Client: The target is adenylate kinase from Streptococcus thermophilus.

Target sequence: MNLLIMGLPGAGKGTQAAKIVEEFGVAHISTGDMFRAAMANQTEMGRLAKSFIDKGELVPDEVTNGIVKERLAESDIAEKGFLLDGYPRTIEQAHALDETLKALDIKLDGVINIEVNPESLVERLSGRFICRSCGSTYHKVFNPTKVEGTCDVCGGHEFFQREDDKPETVKRRLDVNIAQGEPIIAHYRELGLVSDIQGNQDIDDVFADVKKAIAAIK

Starting binder: QIYHLDVDANLLKDEDGKPYLRLVVTAEPAKKGPVSYTLEELVEKVRKALEDALIEFGIPSEEQIDEFVEEFRKELEANGRVAVDTVFYKN

This is the structural model for those sequences.
Amino acid sequence: MNLLIMGLPGAGKGTQAAKIVEEFGVAHISTGDMFRAAMANQTEMGRLAKSFIDKGELVPDEVTNGIVKERLAESDIAEKGFLLDGYPRTIEQAHALDETLKALDIKLDGVINIEVNPESLVERLSGRFICRSCGSTYHKVFNPTKVEGTCDVCGGHEFFQREDDKPETVKRRLDVNIAQGEPIIAHYRELGLVSDIQGNQDIDDVFADVKKAIAAIK
Amino acid sequence: QIYHLDVDANLLKDEDGKPYLRLVVTAEPAKKGPVSYTLEELVEKVRKALEDALIEFGIPSEEQIDEFVEEFRKELEANGRVAVDTVFYKN
């Protein structure tokens, strides 16, 4: 079983990926692990990646795509299948993956897309606020003050949000990720490979839907 | 106490074309399950995700990683959960 997993940051993609790997025994492929392995084994692409990293330079896509190809050519992939997590990140990488899979005679069986309402992500990721007097942290939903407007620890009444915690900041960042991901998911929808999963559920209910989608893959 | 963890690290560009790493981390209490972690396991997984980003993207620095991981640990210990969206720039 050969899968991609996709979703906005904060959608619960990582938890579902770990559950898929445990349930189905597929190889979990993350880009960080691929880079570490390629460099440790001194592969052609691993040595090239190391030279960019040692100079403090961004690794070119051609090198990243080459590391993915080296990883997917390993024998454990033929035995277990895979779950790719965090790649492709661009439409160019998606096209490179298509070519790699064709060259290796590997079929991509499906793309698991964890959907969440962006507004619910903004609420969850922008709820932290901090007492100005003592630095105690709170969350509007998960950990509010016991008395509204009053710090539980010092009794102070002045609070603030870091820039990262402001709703407008979180929304702006999510909009960038939506725009970045849209061409990638559209590509796989045109191929008929996408299973959309409602991520706004308890973790076990999301995974029940993931299992149902995987079971429906021919 | 055990937790569910989700970590997403993404390389993006701002309005001026300057690259930055966006990190989204959520840690929430778990009752049981094969995909749940202790506090020390969570801290190590967050550190690994940032070290992976440093290897692949050159961001964040080791000093930035150390600072974030210490803040993450303190917040999780104090509040029993974490939900943060943050960015790192080079330098």
């Amino acid at each position: 079983m050969n899968l991609l997993i996709m979703g906005l940051p904060g959608a619960g993609k990582g938890t579902q990926a770990a559950k898929i790997v445990e349930e189905f025994g597929v190889a979990h492929i993350s880009t960080g692990d691929m880079f570490r392995a390629a460099m440790a084994n001194q592969t052609e692409m691993g040595r090239l990646a190391k030279s960019f990293i040692d100079k403090g330079e961004l690794v070119p896509d051609e090198v990243t795509n080459g590391i993915v190809k080296e990883r997917l050519a390993e024998s454990d992939i033929a035995e277990k299948g895979f779950l790719l997590d965090g790649y492709p990140r661009t439409i160019e990488q998606a096209h490179a993956l298509d070519e790699t899979l064709k060259a290796l005679d590997i079929k991509l069986d499906g793309v698991i897309n964890i959907e969440v309402n962006p507004e619910s992500l903004v609420e969850r990721l922008s709820g932290r606020f901090i007492c100005r007097s003592c630095g105690s942290t709170y969350h509007k939903v998960f950990n509010p003050t016991k008395v509204e407007g009053t710090c539980d620890v010092c009794g102070g009444h002045e609070f603030f949000q870091r820039e990262d915690d402001k709703p407008e900041t979180v929304k702006r960042r999510l909009d960038v990720n939506i725009a970045q991901g849209e061409p990638i998911i559209a590509h796989y929808r045109e191929l008929g490979l996408v299973s959309d999963i409602q991520g706004n559920q308890d973790i076990d209910d999301v995974f029940a839907d993931v299992k149902k989608a995987i079971a429906a893959i021919k | 106490q055990i937790y569910h963890l989700d970590v997403d690290a993404n390389l993006l560009k701002d309005e001026d074309g300057k690259p930055y790493l966006r990190l989204v981390v959520t840690a929430e209490p778990a009752k049981k399950g094969p995909v749940s972690y202790t506090l020390e396991e969570l801290v190590e997984k967050v550190r690994k995700a940032l070290e992976d980003a440093l290897i692949e993207f050159g961001i964040p620095s080791e000093e930035q990683i150390d600072e974030f991981v210490e803040e993450f640990r303190k917040e999780l210990e104090a509040n029993g959960r974490v939900a943060v969206d943050t960015v790192f720039y080079k330098n």

Consultant: Every structure and change in binding discussed here is a prediction, not a measurement.

Client: What does the binder mutant His4Asn + Glu56Gln + Val87Ala do?

Consultant: It is predicted to strengthen binding and becomes the reference, the design to build on and compare against. Neutral Gln56 loses a salt bridge to target Arg89 but keeps the hydrogen bond to Thr31 and now packs there too. Asn4 still touches target Ile203, while Ala87 largely withdraws from Arg173. No single mutation can be credited.

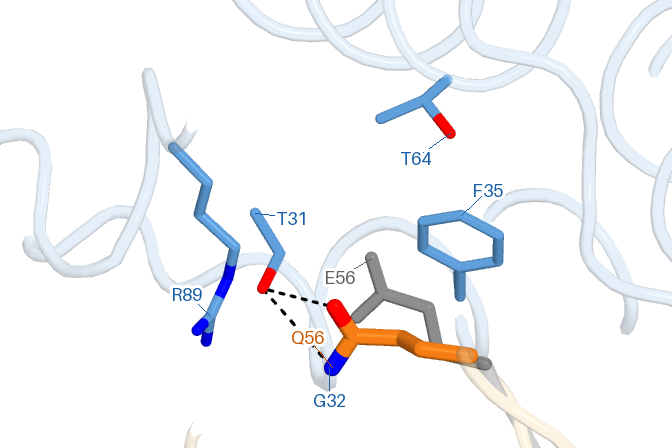
Glu56Gln near target Thr31, Phe35 and Arg89, with the old side chain gray, the new orange and target residues blue. The close-ups each come from a single predicted structure, whose polar contacts are dashed; the discussion ignores those that don't recur across predictions.

Client: And Glu15Lys + Arg22Gln + Asp66Glu?

Consultant: Binding is predicted to strengthen again, making this the reference. Gln22 stops packing against target Arg173 but still hydrogen-bonds to Asn177; the other two make no lasting contact. The binder's Ala87 backbone gains a hydrogen bond to target Asp164, which may help.

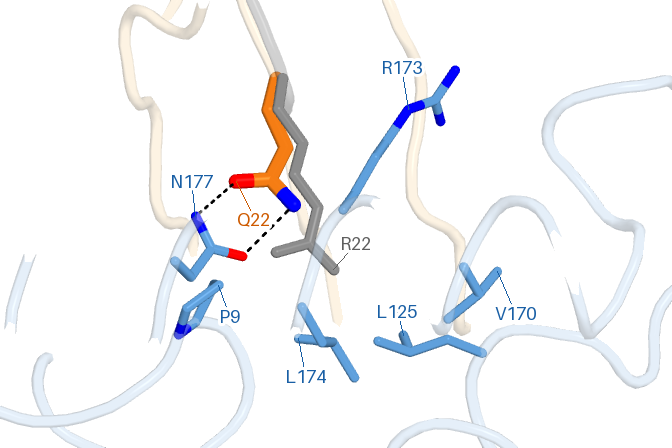
Arg22Gln near target Arg173 and Asn177.

Client: What about Leu12Ala + Tyr37Trp + Thr86Asp + Ala87Glu?

Consultant: This is predicted to weaken binding greatly, so it is dropped. Ala12 hardly reaches target Val176, Asp86 brings negative charge beside target Asp164, and position 87 loses its backbone bond. These costs apparently outweigh Trp37's added packing and Glu87's salt bridge to target Arg173.

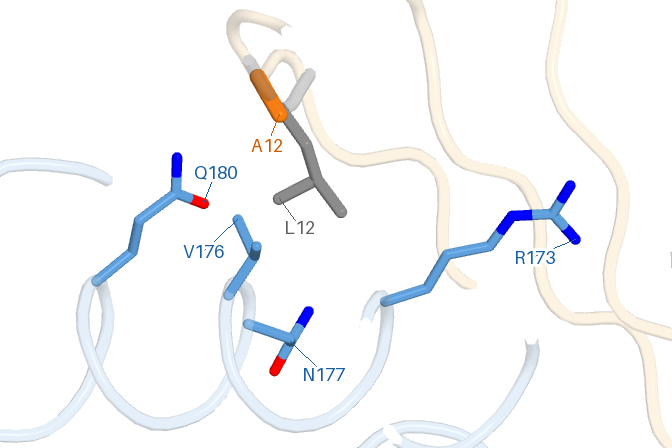
Leu12Ala near target Val176 and Gln180.

Client: Asn4Leu + Asn79Ser + Asp85His?

Consultant: Predicted binding is about unchanged, and the reference stays. Ser79 loses hydrogen bonds to target Thr137 and Asn143. His85 trades a salt bridge with target Arg173 for packing and a bond to Asp164's backbone, perhaps compensating.

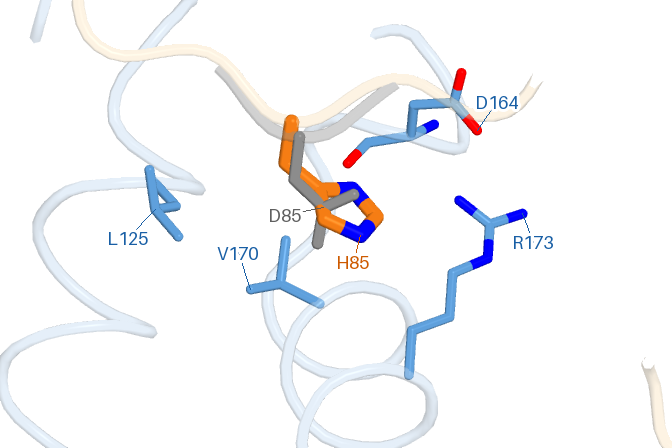
Asp85His near target Asp164, Val170 and Arg173.

Client: How does Asp8Trp + Val24Ser + Thr26Gln fare?

Consultant: It is predicted to make little difference and is set aside. Trp8 replaces a salt bridge to target Lys13 with packing. The smaller Ser24 lets go of target Leu125, which Gln26 reaches while adding hydrogen bonds.

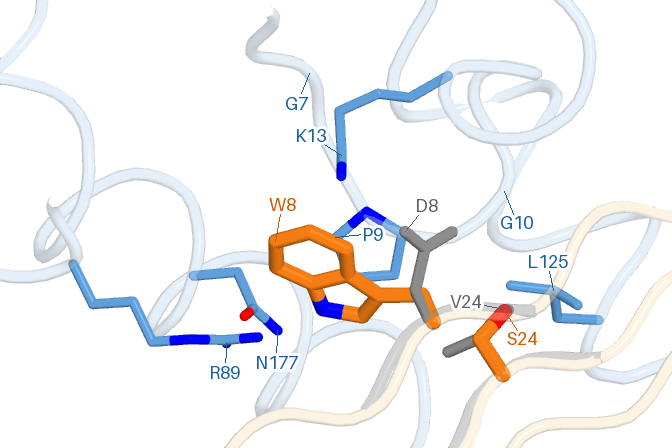
Asp8Trp + Val24Ser near target Pro9, Lys13 and Leu125.

Client: Tyr20Asn + Pro34Trp + Phe57Ala + Glu75Asn?

Consultant: No real change is predicted, so the reference holds. Bulky Trp34 spreads across target Lys19, Ile203 and Phe207, but the other mutations give up packing against target Arg173 and Arg89 and a salt bridge to Arg128. Gains and losses may cancel.

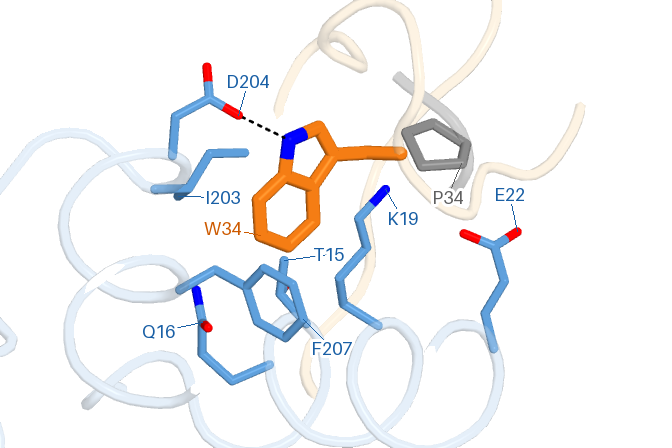
Pro34Trp near target Lys19, Ile203 and Phe207.

Client: And Arg81Leu + Ala83Asp + Thr86Lys?

Consultant: Binding is predicted to stay level, and none is kept. Asp83 and Lys86 form salt bridges with target Arg124 and Asp164, respectively, possibly offset by hydrogen bonds lost at binder Asp8 and Asp85.

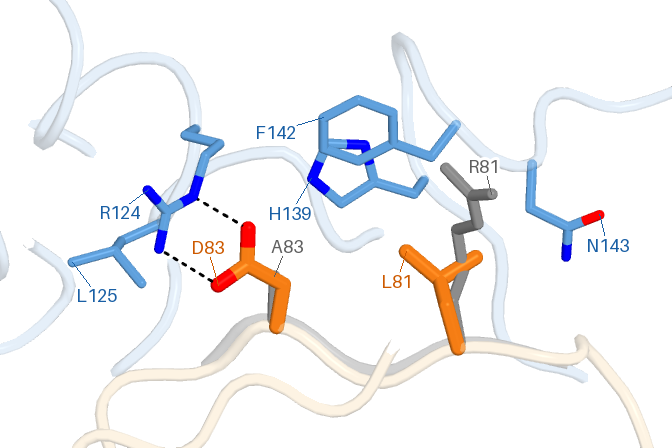
Ala83Asp + Arg81Leu near target Arg124 and Phe142.

Client: Val24Thr + Gln56Glu + Arg81Lys + Lys90Ala?

Consultant: Predicted binding roughly matches the reference, which stays. Glu56 recovers the salt bridge to target Arg89, while Ala90 loses a hydrogen bond to the target's Gly56 backbone. Thr24 and Lys81 preserve the existing packing.

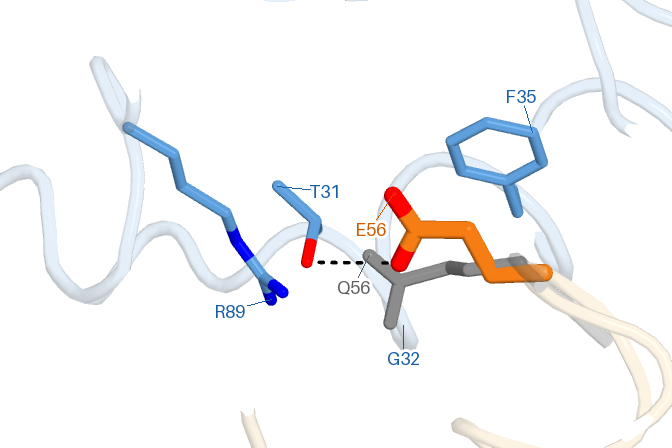
Gln56Glu near target Thr31 and Arg89.

Client: What of Thr26Val + Lys32Pro + Leu42Ala + Asn91Gln?

Consultant: This mutant is predicted to strengthen binding slightly and becomes the reference. Val26 rests against target Arg124 as threonine did, and the others make no lasting contact, so the contacts leave the gain unexplained.

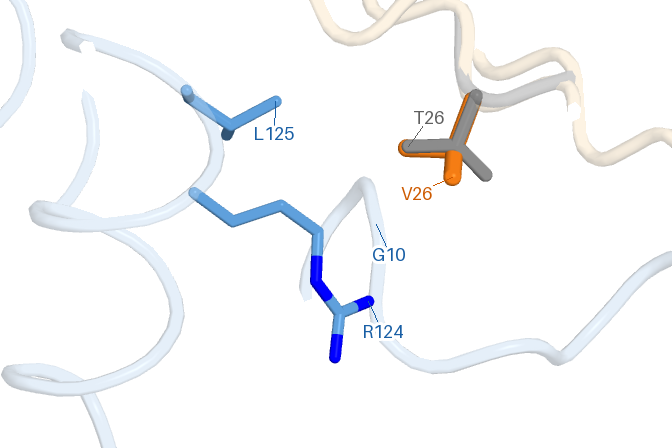
Thr26Val near target Arg124.

Client: Asn10Lys + Leu11Met + Arg81Tyr?

Consultant: The prediction is little change, so these are left behind. Lys10 replaces a hydrogen bond to target Arg89 with a like-charge encounter. Tyr81 extends its packing from target Phe142 to His139, perhaps making up for that.

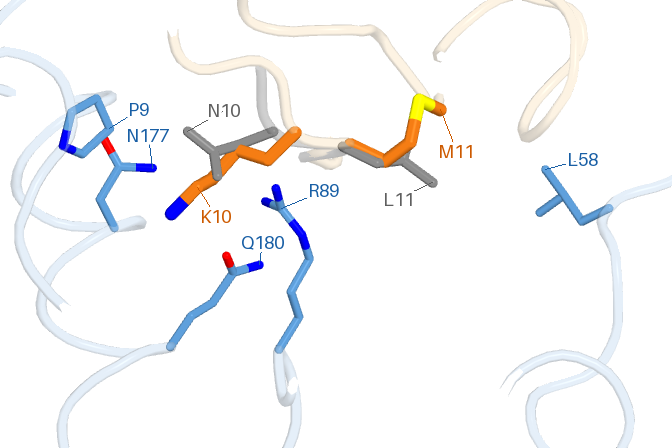
Asn10Lys + Leu11Met near target Arg89 and Gln180.

Client: How about Asp6Thr + Lys48Arg + Thr86Tyr?

Consultant: Binding is predicted to weaken, and the mutant is dropped. Asp6 hydrogen-bonds to the backbone of target Gly14 and Thr15, where amide groups would suit a carboxylate. Thr6 merely touches target Gly10, a likely cost. Arg48 keeps the salt bridge to target Asp33 and Tyr86 makes little contact, but binder Ala87 also loses its backbone bond.

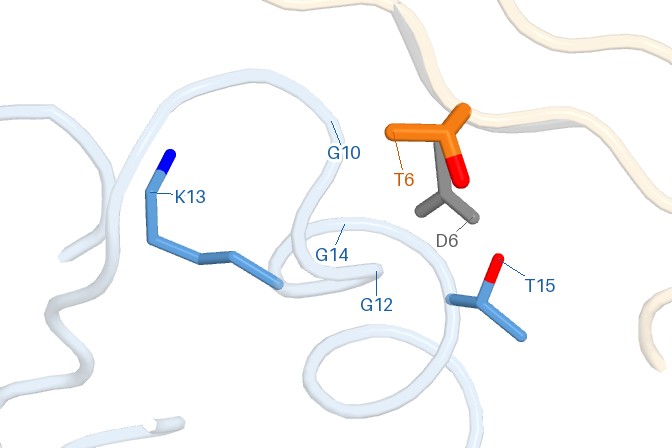
Asp6Thr near target Gly10, Gly14 and Thr15.

Client: Arg81Val + Ala83Ile + Val84Tyr?

Consultant: These are predicted to leave binding much the same and are not kept. Ile83 adds contact with target Leu125, His139 and Phe142, while Tyr84 still lies against target Arg128. Packing lost at binder Leu12 and Val26 may offset the gain.

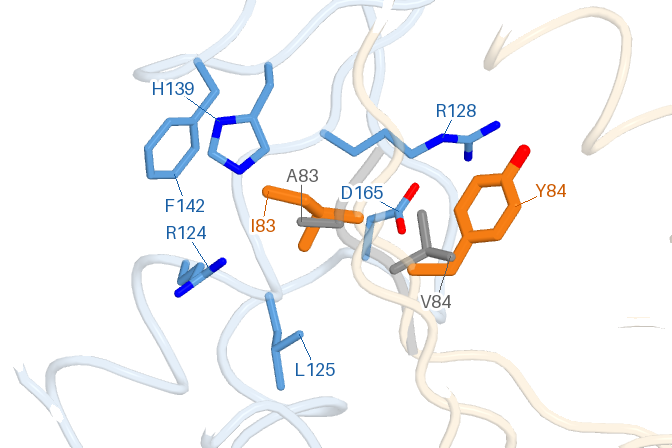
Ala83Ile + Val84Tyr near target Leu125, Arg128 and Phe142.

Client: Tyr20Phe + Asp52Lys + Thr86Val?

Consultant: Predicted binding hardly moves, so the reference stands. Reversing the charge at 52 switches its salt bridge from target Arg36 to Asp33, suggesting either sign finds a partner. Phe20 packs against target Arg173 without tyrosine's hydroxyl.

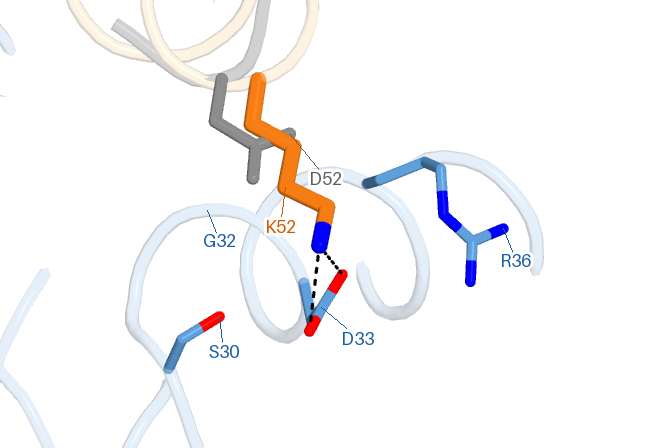
Asp52Lys near target Asp33 and Arg36.

Client: And Val35Thr + Lys48Thr + Glu75Gln + Arg81Phe?

Consultant: The predicted effect is neutral, and nothing carries forward. Thr48 and Gln75 give up salt bridges to target Asp33 and Arg128. In possible compensation, Gln75 hydrogen-bonds to that arginine, Thr35 bonds to target Lys19, and Phe81 reaches target His139.

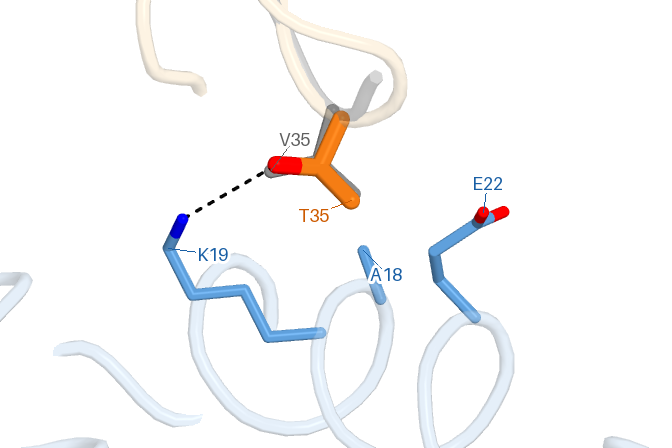
Val35Thr near target Ala18, Lys19 and Glu22.

Client: Asp8Thr + Ala9Glu + Tyr20Glu + Glu71Phe?

Consultant: Binding is predicted to hold steady, leaving the reference in place. Salt bridges relocate: Thr8 and Phe71 lose those to target Lys13 and Arg162, while Glu9 pairs with target Arg89, and Glu20 with target Arg172 and Arg173.

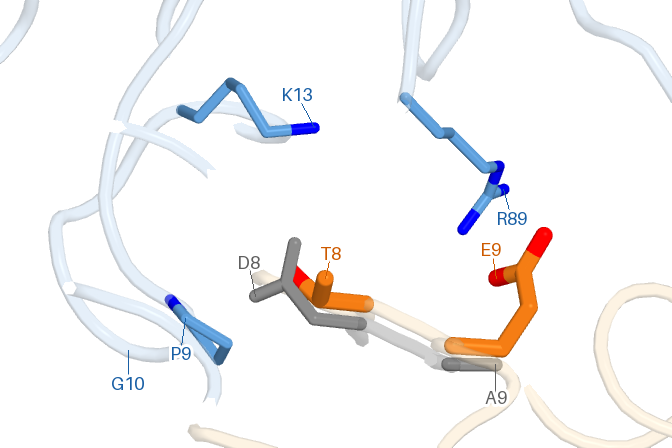
Asp8Thr + Ala9Glu near target Lys13 and Arg89.

Client: What does Gln56Glu + Ala83Val + Ala87Val do?

Consultant: It is predicted to weaken binding slightly and is not kept. Glu56 regains its salt bridge, as in an earlier mutant with no net change. Val83 shifts from target Arg124 to Leu125 and Phe142. Val87 exchanges the backbone bond to target Asp164 for packing against Arg173, a plausible cause, though not an isolated one.

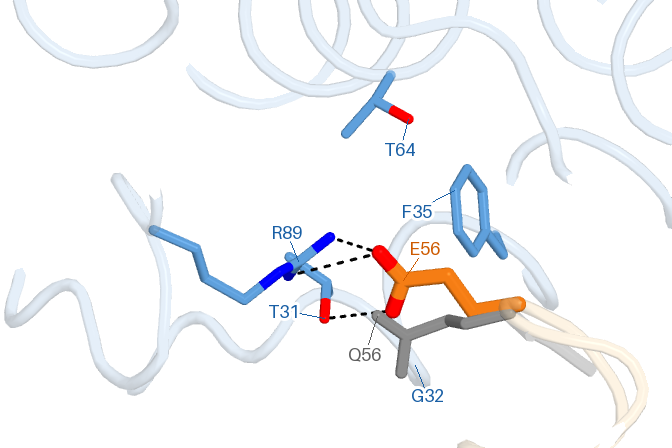
Gln56Glu near target Thr31, Phe35 and Arg89.

Client: Which design is best overall?

Consultant: The one carrying His4Asn + Glu15Lys + Arg22Gln + Thr26Val + Lys32Pro + Leu42Ala + Glu56Gln + Asp66Glu + Val87Ala + Asn91Gln. Together these are predicted to strengthen binding greatly over the start, with a confidently modelled interface.

Final binder: QIYNLDVDANLLKDKDGKPYLQLVVVAEPAKPGPVSYTLEEAVEKVRKALEDALIQFGIPSEEQIEEFVEEFRKELEANGRVAVDTAFYKQ

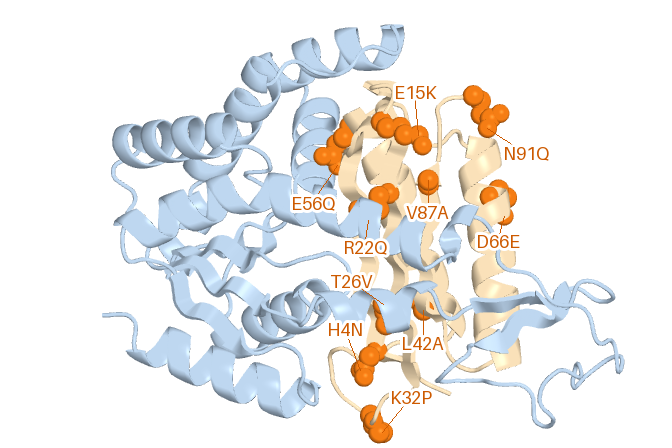
The final complex, with the target pale blue, the binder pale orange and mutated side chains as orange spheres.

Client: What does this target want from a binder?

Consultant: Since mutations come in groups, each preference is an inference. The predictions favor aspartate at 6 against the target's Gly12 to Thr15, and a small alanine at 87 with its backbone bonded to target Asp164. Every mutant predicted to weaken binding loses that bond. They also favor neutral, polar glutamines at 22 and 56, facing target Asn177 and Thr31, although glutamate at 56 can be tolerated. Hydrophobic Leu12 and Val24 supply packing against target Val176, Pro9 and Leu125.

Binder positions 8, 48, 52, 71, 75 and 85 carry salt bridges but accept substitutes, and position 81 meets target Phe142 with charged, aliphatic or aromatic side chains. Extra bulk or salt bridges bring no reliable predicted gain. The predictions argue against combinations that remove the carboxylate at 6, shorten Leu12, enlarge Ala87 or put an acid at 86 beside target Asp164.